The starting design is a 63-residue minibinder that lays two helices against a MOSC domain-containing protein from Rhabdothermincola. All the structures and binding outcomes here come from computation, and none has been measured.

Target sequence: MTTAGGDRPEGTGGEDLLGVHLERIRQAPADHGIVELVVRRPAVDQREVLDEAQLDIASGLVGDSWSTRSSSRRPEGPDPDRQLTLVSARVMELLAGPRDRWPEAGDQLYVDLDLSEANLPPGSRLAIGETLIEITAQPHRGCAKFSRRFGADAVRLVNSPIGCALRLRGVNARVVRGGAIRRGDTISKA

Starting design: MDFKNFDKEDLETLEIMASILQNFLIDVKKASPKLRKELYEEFMDDQDELMKDIEKRQEKRKQ

Predicted starting complex, target first:
Amino acid sequence: MTTAGGDRPEGTGGEDLLGVHLERIRQAPADHGIVELVVRRPAVDQREVLDEAQLDIASGLVGDSWSTRSSSRRPEGPDPDRQLTLVSARVMELLAGPRDRWPEAGDQLYVDLDLSEANLPPGSRLAIGETLIEITAQPHRGCAKFSRRFGADAVRLVNSPIGCALRLRGVNARVVRGGAIRRGDTISKA
Amino acid sequence: MDFKNFDKEDLETLEIMASILQNFLIDVKKASPKLRKELYEEFMDDQDELMKDIEKRQEKRKQ
Repeated sequence: MTTAGGDRPEGTGGEDLLGVHLERIRQAPADHGIVELVVRRPAVDQREVLDEAQLDIASGLVGDSWSTRSSSRRPEGPDPDRQLTLVSARVMELLAGPRDRWPEAGDQLYVDLDLSEANLPPGSRLAIGETLIEITAQPHRGCAKFSRRFGADAVRLVNSPIGCALRLRGVNARVVRGGAIRRGDTISKA
Repeated sequence: MDFKNFDKEDLETLEIMASILQNFLIDVKKASPKLRKELYEEFMDDQDELMKDIEKRQEKRKQ
């Protein structure tokens, strides 16, 4: 990644701005975070930013296209272990900048929470209001579509060893207990 | 593929393809048989899409 705009930090000559962003990402809350954005994807390339949504064990985020997906490659229906995706708000600040671009990532929950594997190994549970979700083992990686939206540097970063350890692309989860969630809710280890 | 028309953007696409391959290998080694099949299919779709992106750019450059 190249530094743009003639940035001249005093006394930090060769320091990498990426390293500053990664440190900020590592400092996200480990236990009690915030749901910063909720996005529903009712159809291909459609995004709805919501103040309130419903989580359901069978359908995931209600009205999202996950529950209606079908594929000849998966005739039994959508993958329950990819029902819901979360991504770090601090990562989205780095990759996309302003919040109005965040929905382009295609994730549903944008959270200020440390999503690293060390903090939230698969099987970890998170409460949002009265709802409960579980982090699954299904990996969430940068792909061709992600690269078209955020570019080559972003995909290399999220797929790098450190990007995978910090889960910079995000995590998959499933709904364990349904209910309402709202932008601004606390998201906490259960 | 026309290497005379192969440029920096095409090289960046190949680098993306390589990063996806690296993660596929890591993930597939840990995966159940069912997940391996899904990972393989996703990997192949990504590689095909990215190679088509290179081919499209090269075709446009010929015009």

Every target residue we meet is numbered above 63, so lower numbers always belong to the binder. On the binder's first helix, Glu15 forms a salt bridge with the target's Arg156, Ile16 rests against Ser147 and Ala152, and Ile20 lies on Cys143. Ser19 and Asn23 hydrogen-bond to Asn159, while Asp27 touches Pro139 and pairs with Arg141.

On the second helix, Leu35 and Leu39 cover the target's Pro139, and Asp46 and Leu50 meet Ala144. A row of acidic side chains faces target arginines: Glu38 pairs with Arg74, Glu42 with Arg82, Asp45 with Arg73, and Glu49 and Asp53 with Arg148. Each trial mutates the working design, the best one so far.

Q: How does the Glu41 to Tyr variant compare with the starting design in predicted affinity?

A: It matches it closely, so we keep the starting design. On the second helix, Tyr41 leans against the target's Arg73 just as glutamate does. A few contacts shift elsewhere, including the loss of Asn23's hydrogen bond to Asn159, with no clear net effect.

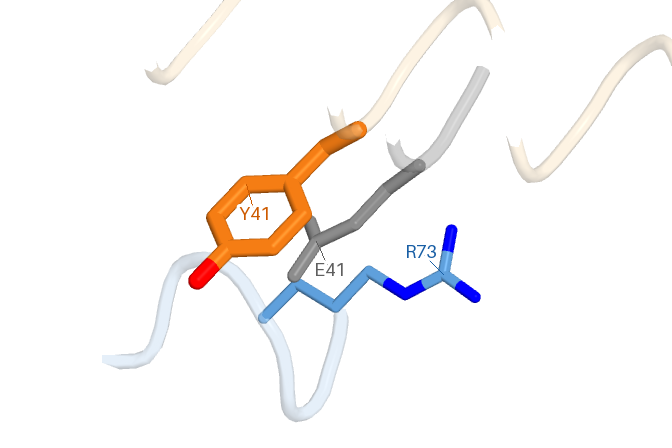
Glu41 to Tyr beside Arg73, with the old side chain in gray, the new one in orange and the target's residues in blue. Each close-up shows one of several predicted models, with close polar atoms joined by dashes; a bond that most other predictions lack is treated as absent in the text.

Q: What is the expected effect of Ile16 to Val on binding?

A: It is expected to enhance binding, and Val16 enters the working design. This first-helix position faces a helical part of the target. Isoleucine touches Ser147 and Ala152, whereas valine, one carbon smaller, touches Ala152 and Val155. Glu15 also settles against Arg156, although Asn23 loses a hydrogen bond to Asn159. Perhaps a smaller side chain lets the helix sit more comfortably here.

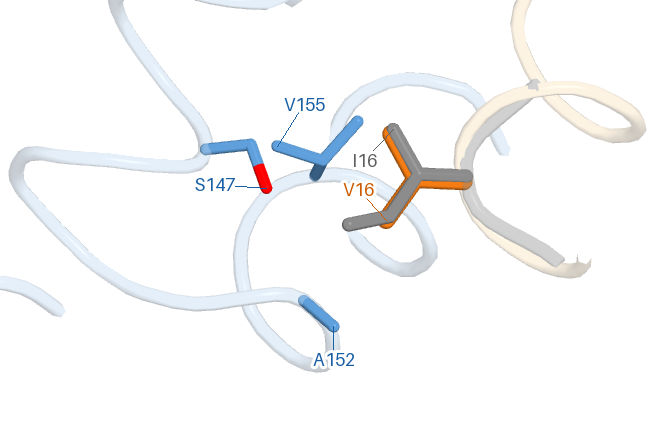
Ile16 to Val, with the target's Ser147, Ala152 and Val155.

Q: Would Glu12 to Gln together with Asp27 to Pro give us a better binder?

A: No, the prediction is a far worse one, and we keep neither mutation. Position 12 only grazes the target before and after. Pro27 still touches Pro139 but lacks aspartate's salt bridge to Arg141, which pairs with Glu42 instead. Proline has no backbone NH to donate and tends to distort a helix, making it the likelier culprit, though the paired change cannot prove it.

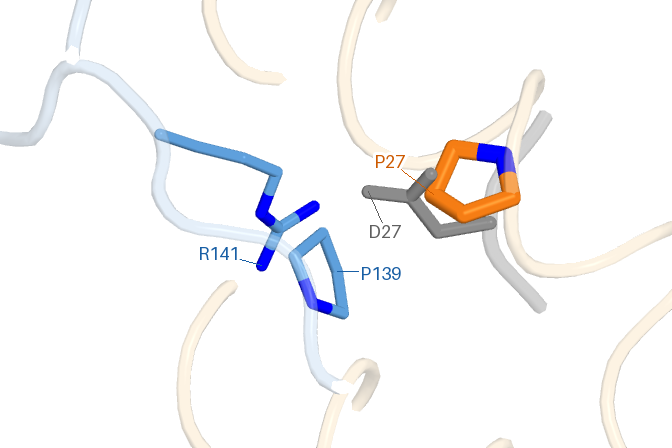
Asp27 to Pro, with the target's Pro139 and Arg141.

Q: How does Lys62 to Arg compare with the working design?

A: Its predicted affinity is about the same, and Lys62 stays. At the far end of the second helix, neither side chain makes lasting contact with the target, so trading one positive charge for another presumably changes little.

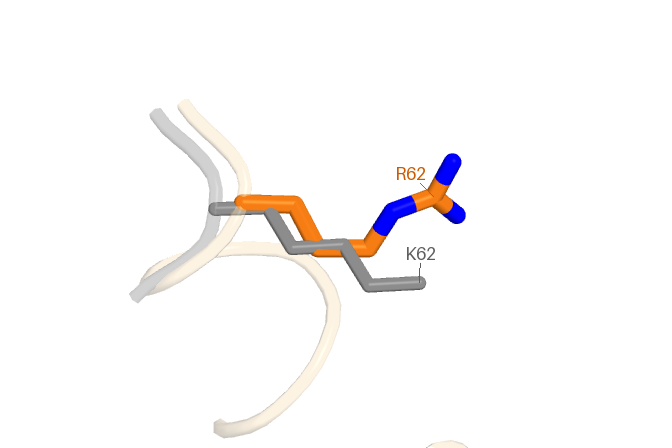
Lys62 to Arg, with no target residue close enough to be drawn.

Q: What should we expect from Glu12 to Asp combined with Leu50 to Arg?

A: Binding is expected to diminish sharply, so both are dropped. Yet the new contacts look attractive. Asp12 goes beyond glutamate's faint touch to rest on Ala152 and pair with Arg156. Arg50 keeps leucine's contact with Ala144 and adds hydrogen bonds to Ser147 and the backbone of Gly142 and Cys143. Meanwhile, Ile20 comes off Cys143 and Asn23 off Arg141. A long, charged arginine may crowd this patch and be costly to shield from water, but neither mutation is tested alone.

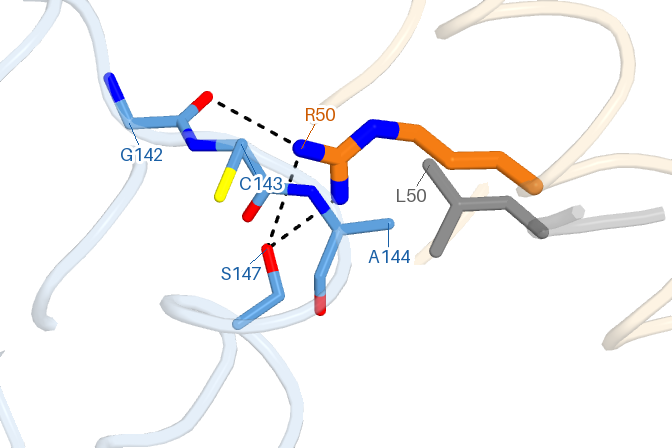
Leu50 to Arg, with the target's Gly142, Cys143, Ala144 and Ser147.

Q: Would Asp27 to Tyr make a better binder than we have now?

A: Yes, it is predicted to, and Tyr27 joins Val16 in the working design. Tyrosine gives up the salt bridge to the target's Arg141, keeps the contact with Pro139 and reaches Cys164. Further along the helix, Ser19 gains contact and a hydrogen bond with Val155, and Asn23 trades a hydrogen bond with the backbone of Asn159 for one with its side chain. The gain could reflect this broader resettling as much as the ring itself.

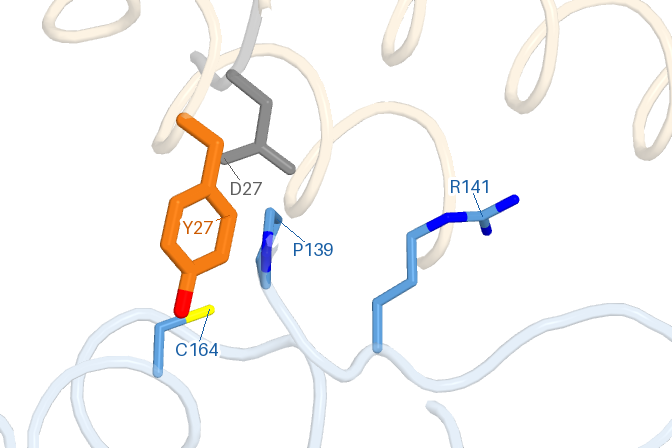
Asp27 to Tyr, with the target's Pro139, Arg141 and Cys164.

Q: How does a variant with Ile20 to Lys and Phe43 to Tyr compare in predicted affinity?

A: It falls far short, and the working design stands. Lys20 loses isoleucine's hold on the target's Cys143 and merely brushes Asn159, while Val16 and Ser19 both leave Val155. Phe43 only grazes Arg141, and Tyr43 makes no stable contact. Replacing a hydrophobic contact with a charge is the more plausible cause, though Tyr43 may contribute.

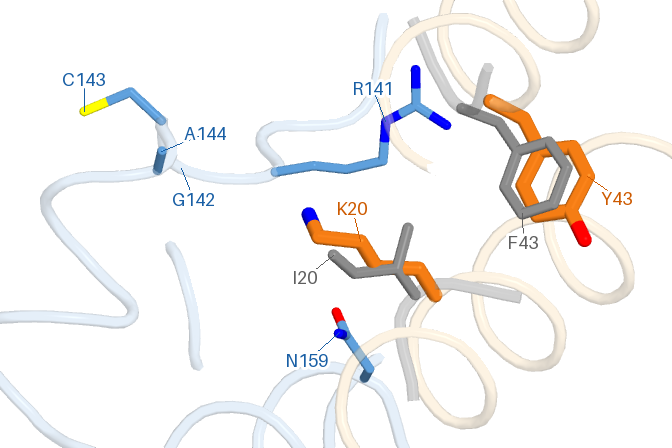
Ile20 to Lys and Phe43 to Tyr, with the target's Arg141 to Ala144 and Asn159.

Q: What is Ser19 to Ala expected to do to binding?

A: Essentially nothing, so Ser19 remains. Its hydroxyl hydrogen-bonds to the target's Asn159 and the backbone of Val155. Alanine has no hydroxyl, but it still sits against Val155 and bonds to Asn159 through its own backbone, which apparently suffices.

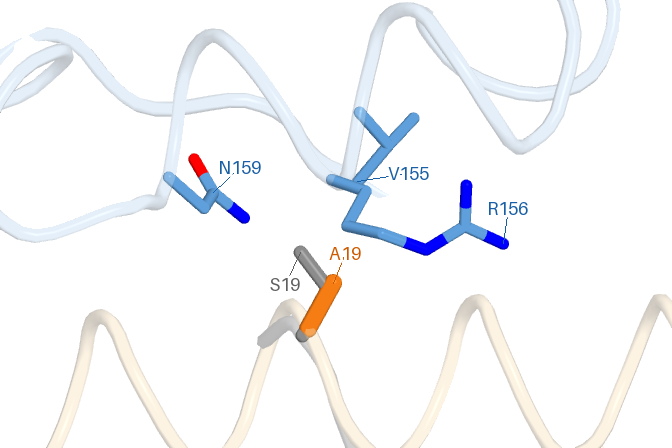
Ser19 to Ala, with the target's Val155, Arg156 and Asn159.

Q: Would Glu41 to Asp give us a better binder?

A: No, an equivalent one is predicted, and we keep Glu41. In the current working design, glutamate both touches the target's Arg73 and forms a salt bridge with it. The shorter aspartate does the same.

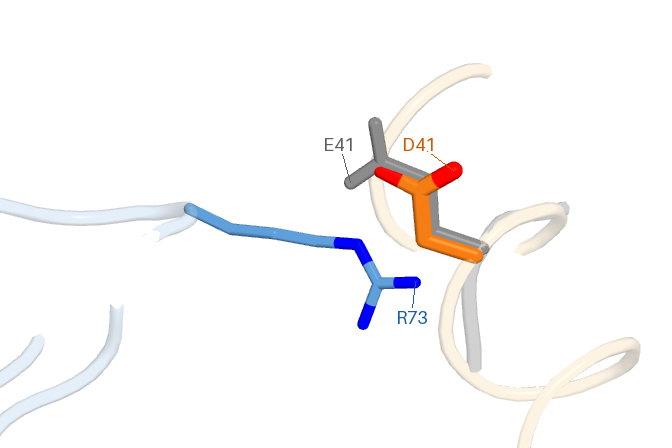
Glu41 to Asp, with the target's Arg73.

Q: How does Glu42 to Phe with Asp53 to Ser compare with the working design?

A: The two are closely matched in predicted affinity, so nothing is carried forward. Glu42 pairs with the target's Arg82 and Arg141, whereas Phe42 simply lies against Arg82. Ser53 loses aspartate's salt bridge to Arg148. These ion pairs may be worth little because water competes for them, or the ring's contact with arginine may compensate.

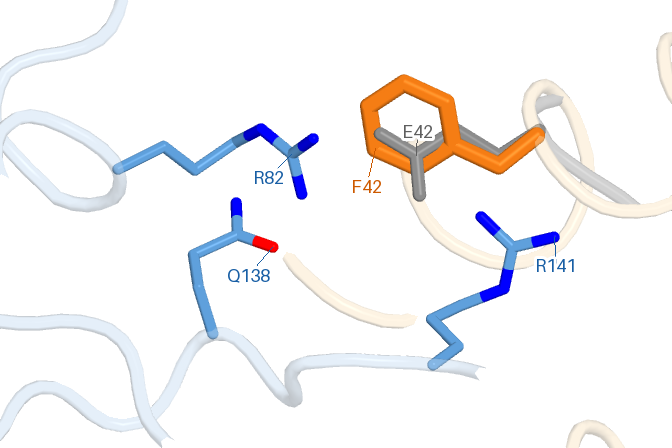
Glu42 to Phe, with the target's Arg82, Gln138 and Arg141.

Q: What is the expected effect of Ile20 to Thr together with Glu42 to Lys?

A: They are expected to diminish binding, and both are discarded. The smaller, more polar Thr20 only skims the target's Cys143, where isoleucine rests firmly. Lys42 replaces glutamate's salt bridges with a positive charge near Arg82 and Arg141. Val16 also leaves Val155, and Leu35 leaves Pro139. Lost packing and charge repulsion are both plausible, and this trial cannot separate them.

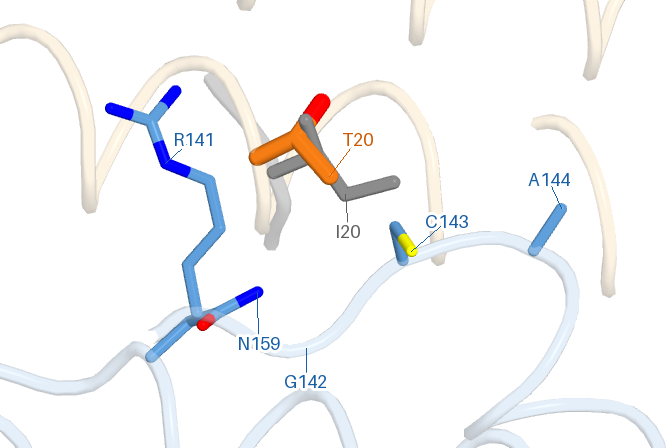
Ile20 to Thr, with the target's Arg141 to Ala144 and Asn159.

Q: Would Ile20 to Tyr on its own make a better binder?

A: No, it is predicted to be worse, so Ile20 stays. Tyrosine reaches more of the target, touching Arg141, Val155 and Asn159 and hydrogen-bonding to the backbone of Cys143. However, neither position 20 nor Asp46 now packs against Cys143, and Ser19 and Glu42 lose hydrogen bonds. Together with the lysine and threonine trials, this suggests a spot suited to a compact hydrophobic side chain.

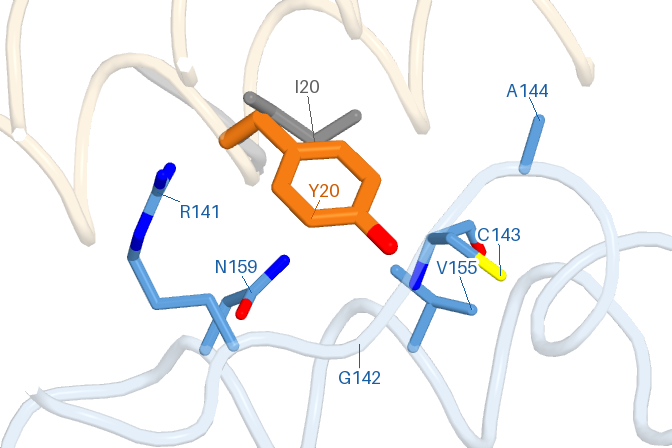
Ile20 to Tyr, with the target's Arg141 to Ala144, Val155 and Asn159.

Q: How does Glu38 to Lys compare in predicted affinity?

A: It comes out about level, and Glu38 is retained. On the second helix, glutamate sits near the like charge of the target's Asp79. Lysine forms salt bridges with Asp79 and Asp81 and preserves the hydrogen bond to Gln138. Ser19 loses its hydrogen bonds to Val155 and Asn159, but the contacts do not settle why better charge matching brings no gain.

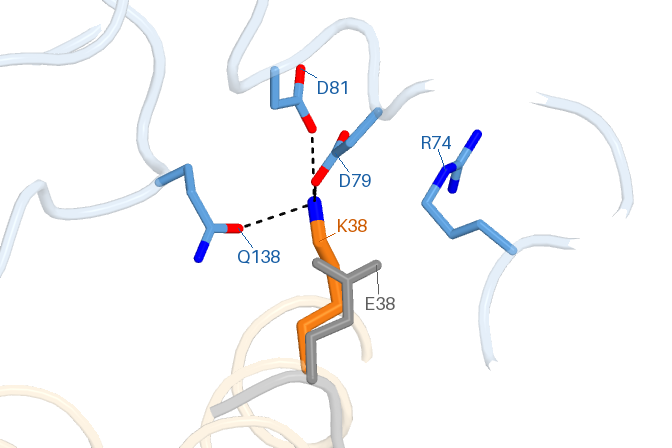
Glu38 to Lys, with the target's Arg74, Asp79, Asp81 and Gln138.

Q: What should we expect from Tyr27 to Asn?

A: No appreciable effect on binding is expected, and Tyr27 stays. Asparagine keeps the contact with the target's Pro139 but does not reach Cys164. The aromatic ring and its extra contact therefore seem dispensable, which cautions us against crediting them with the earlier gain.

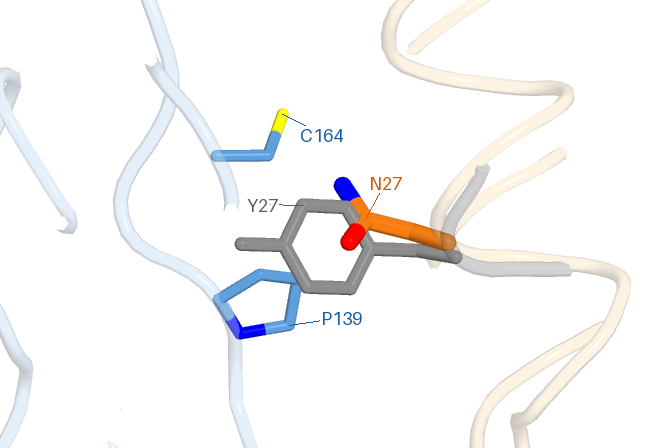
Tyr27 to Asn, with the target's Pro139 and Cys164.

Q: Would Glu38 to Ser give us a better binder?

A: No, it is modelled as equivalent, so the working design is unchanged. Serine removes the negative charge near the target's Asp79, keeps a hydrogen bond to Gln138 and adds one to Arg82, while Ser19 again loses hydrogen bonds. Negative, positive and neutral side chains all fare alike here, suggesting that charge at position 38 matters little.

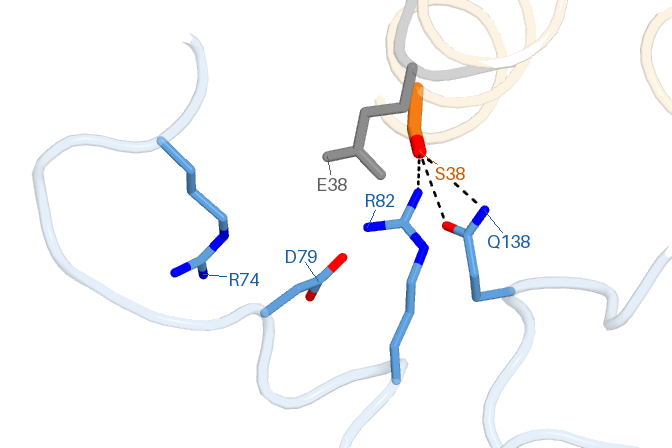
Glu38 to Ser, with the target's Arg74, Asp79, Arg82 and Gln138.

Q: How does Val16 to Ser with Asn23 to Gly compare with the working design?

A: It outperforms it in predicted affinity, and both mutations are adopted. Ser16 exchanges valine's packing against the target's Ser147, Ala152 and Val155 for a hydrogen bond to Ser147. Gly23 gives up asparagine's contact with Arg141 and its hydrogen bond to Asn159. Tyr27 now lies against Arg141, Asp46 against Ala144, and Ser19 bonds to Asn159 through its backbone. Smaller side chains may let the first helix nestle closer, but we cannot credit either mutation separately.

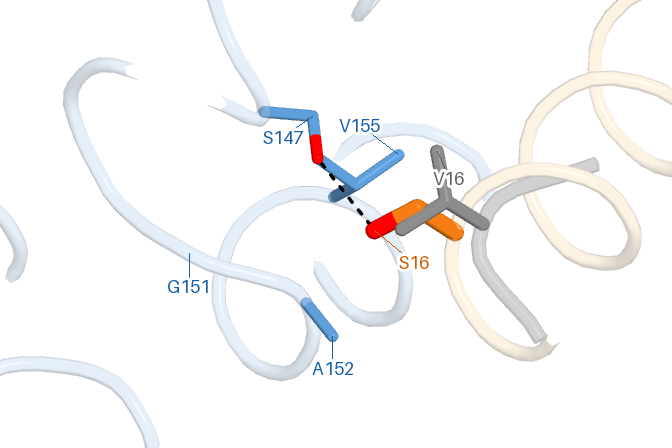
Val16 to Ser, with the target's Ser147, Gly151, Ala152 and Val155.

Q: What is the expected effect of Ser19 to Ala combined with Glu42 to Asp?

A: Binding is expected to stay much the same, and neither is kept. Ala19 reproduces serine's contacts with the target's Val155, Arg156 and Asn159, so the hydroxyl again looks unnecessary. The shorter Asp42 holds the salt bridge to Arg82 and lets go of Arg141, at no evident cost.

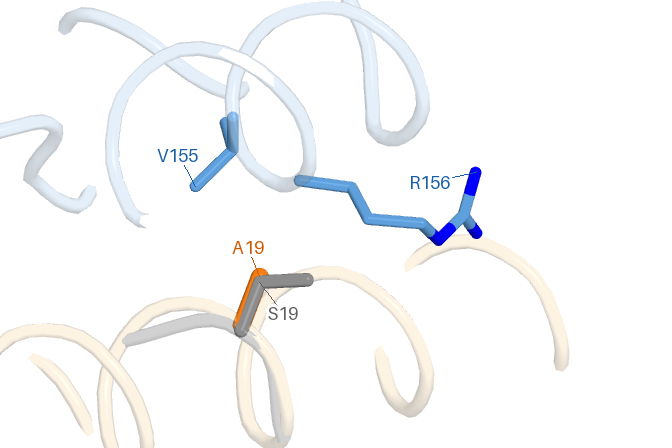
Ser19 to Ala, with the target's Val155 and Arg156.

Q: Would Tyr27 to Asp together with Glu41 to Asp make a better binder?

A: No, the prediction is an equivalent one, and the working design holds. Asp27 loses tyrosine's contact with the target's Cys164 but still touches Pro139 and Arg141, taking over the Arg141 salt bridge from Glu42. Asp41 keeps glutamate's contact with Arg73 and adds a salt bridge. Tyrosine's earlier advantage may depend on its neighbours, which now include Gly23, or Asp41 may offset its loss.

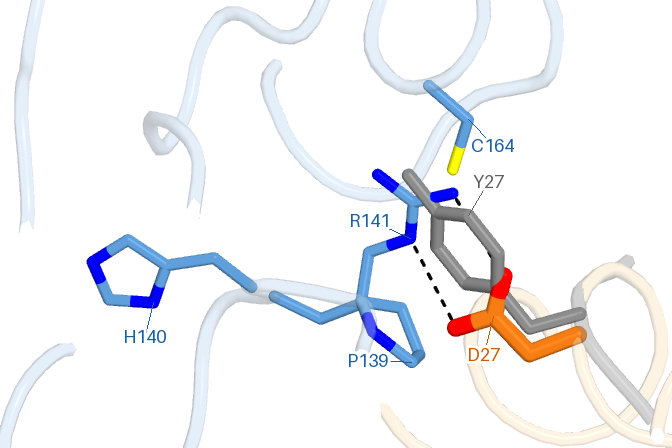
Tyr27 to Asp, with the target's Pro139, His140, Arg141 and Cys164.

The best design overall differs from the start by Ile16 to Ser, Asn23 to Gly and Asp27 to Tyr. It is predicted to bind far better than the starting design, and its interface is modelled with confidence.

Final design: MDFKNFDKEDLETLESMASILQGFLIYVKKASPKLRKELYEEFMDDQDELMKDIEKRQEKRKQ

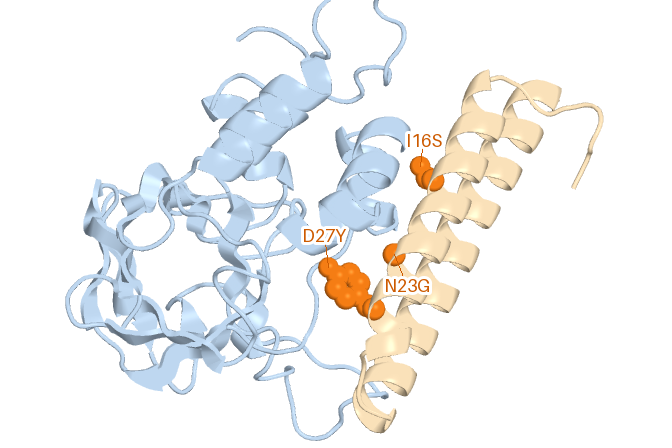
The whole final complex, with the target in pale blue, the binder in pale orange and the side chains that differ from the start as orange spheres.

What, then, does this target want? The predictions favor a first helix with small side chains toward the target's Ser147, Val155 and Asn159: serine at 16 together with glycine at 23, and serine or alanine at 19. They favor a compact hydrophobic residue on Cys143, since every variant that replaces Ile20 fares worse. Position 27 sits on Pro139, where tyrosine brings a gain, although asparagine, or aspartate alongside Asp41, can match it.

On the second helix, the best model keeps Leu35 and Leu39 on Pro139, Asp46 and Leu50 on Ala144, and acidic residues facing the target's arginines, though many of these go untested. Positions 38 and 41 tolerate varied chemistry, and the salt bridges at 42 and 53 appear replaceable. The predictions argue against tyrosine at 20 and, from paired mutations only, against lysine or threonine at 20, proline at 27, lysine at 42 and arginine at 50. Above all, they appear to favor a comfortable fit along the first helix over extra hydrogen bonds and salt bridges.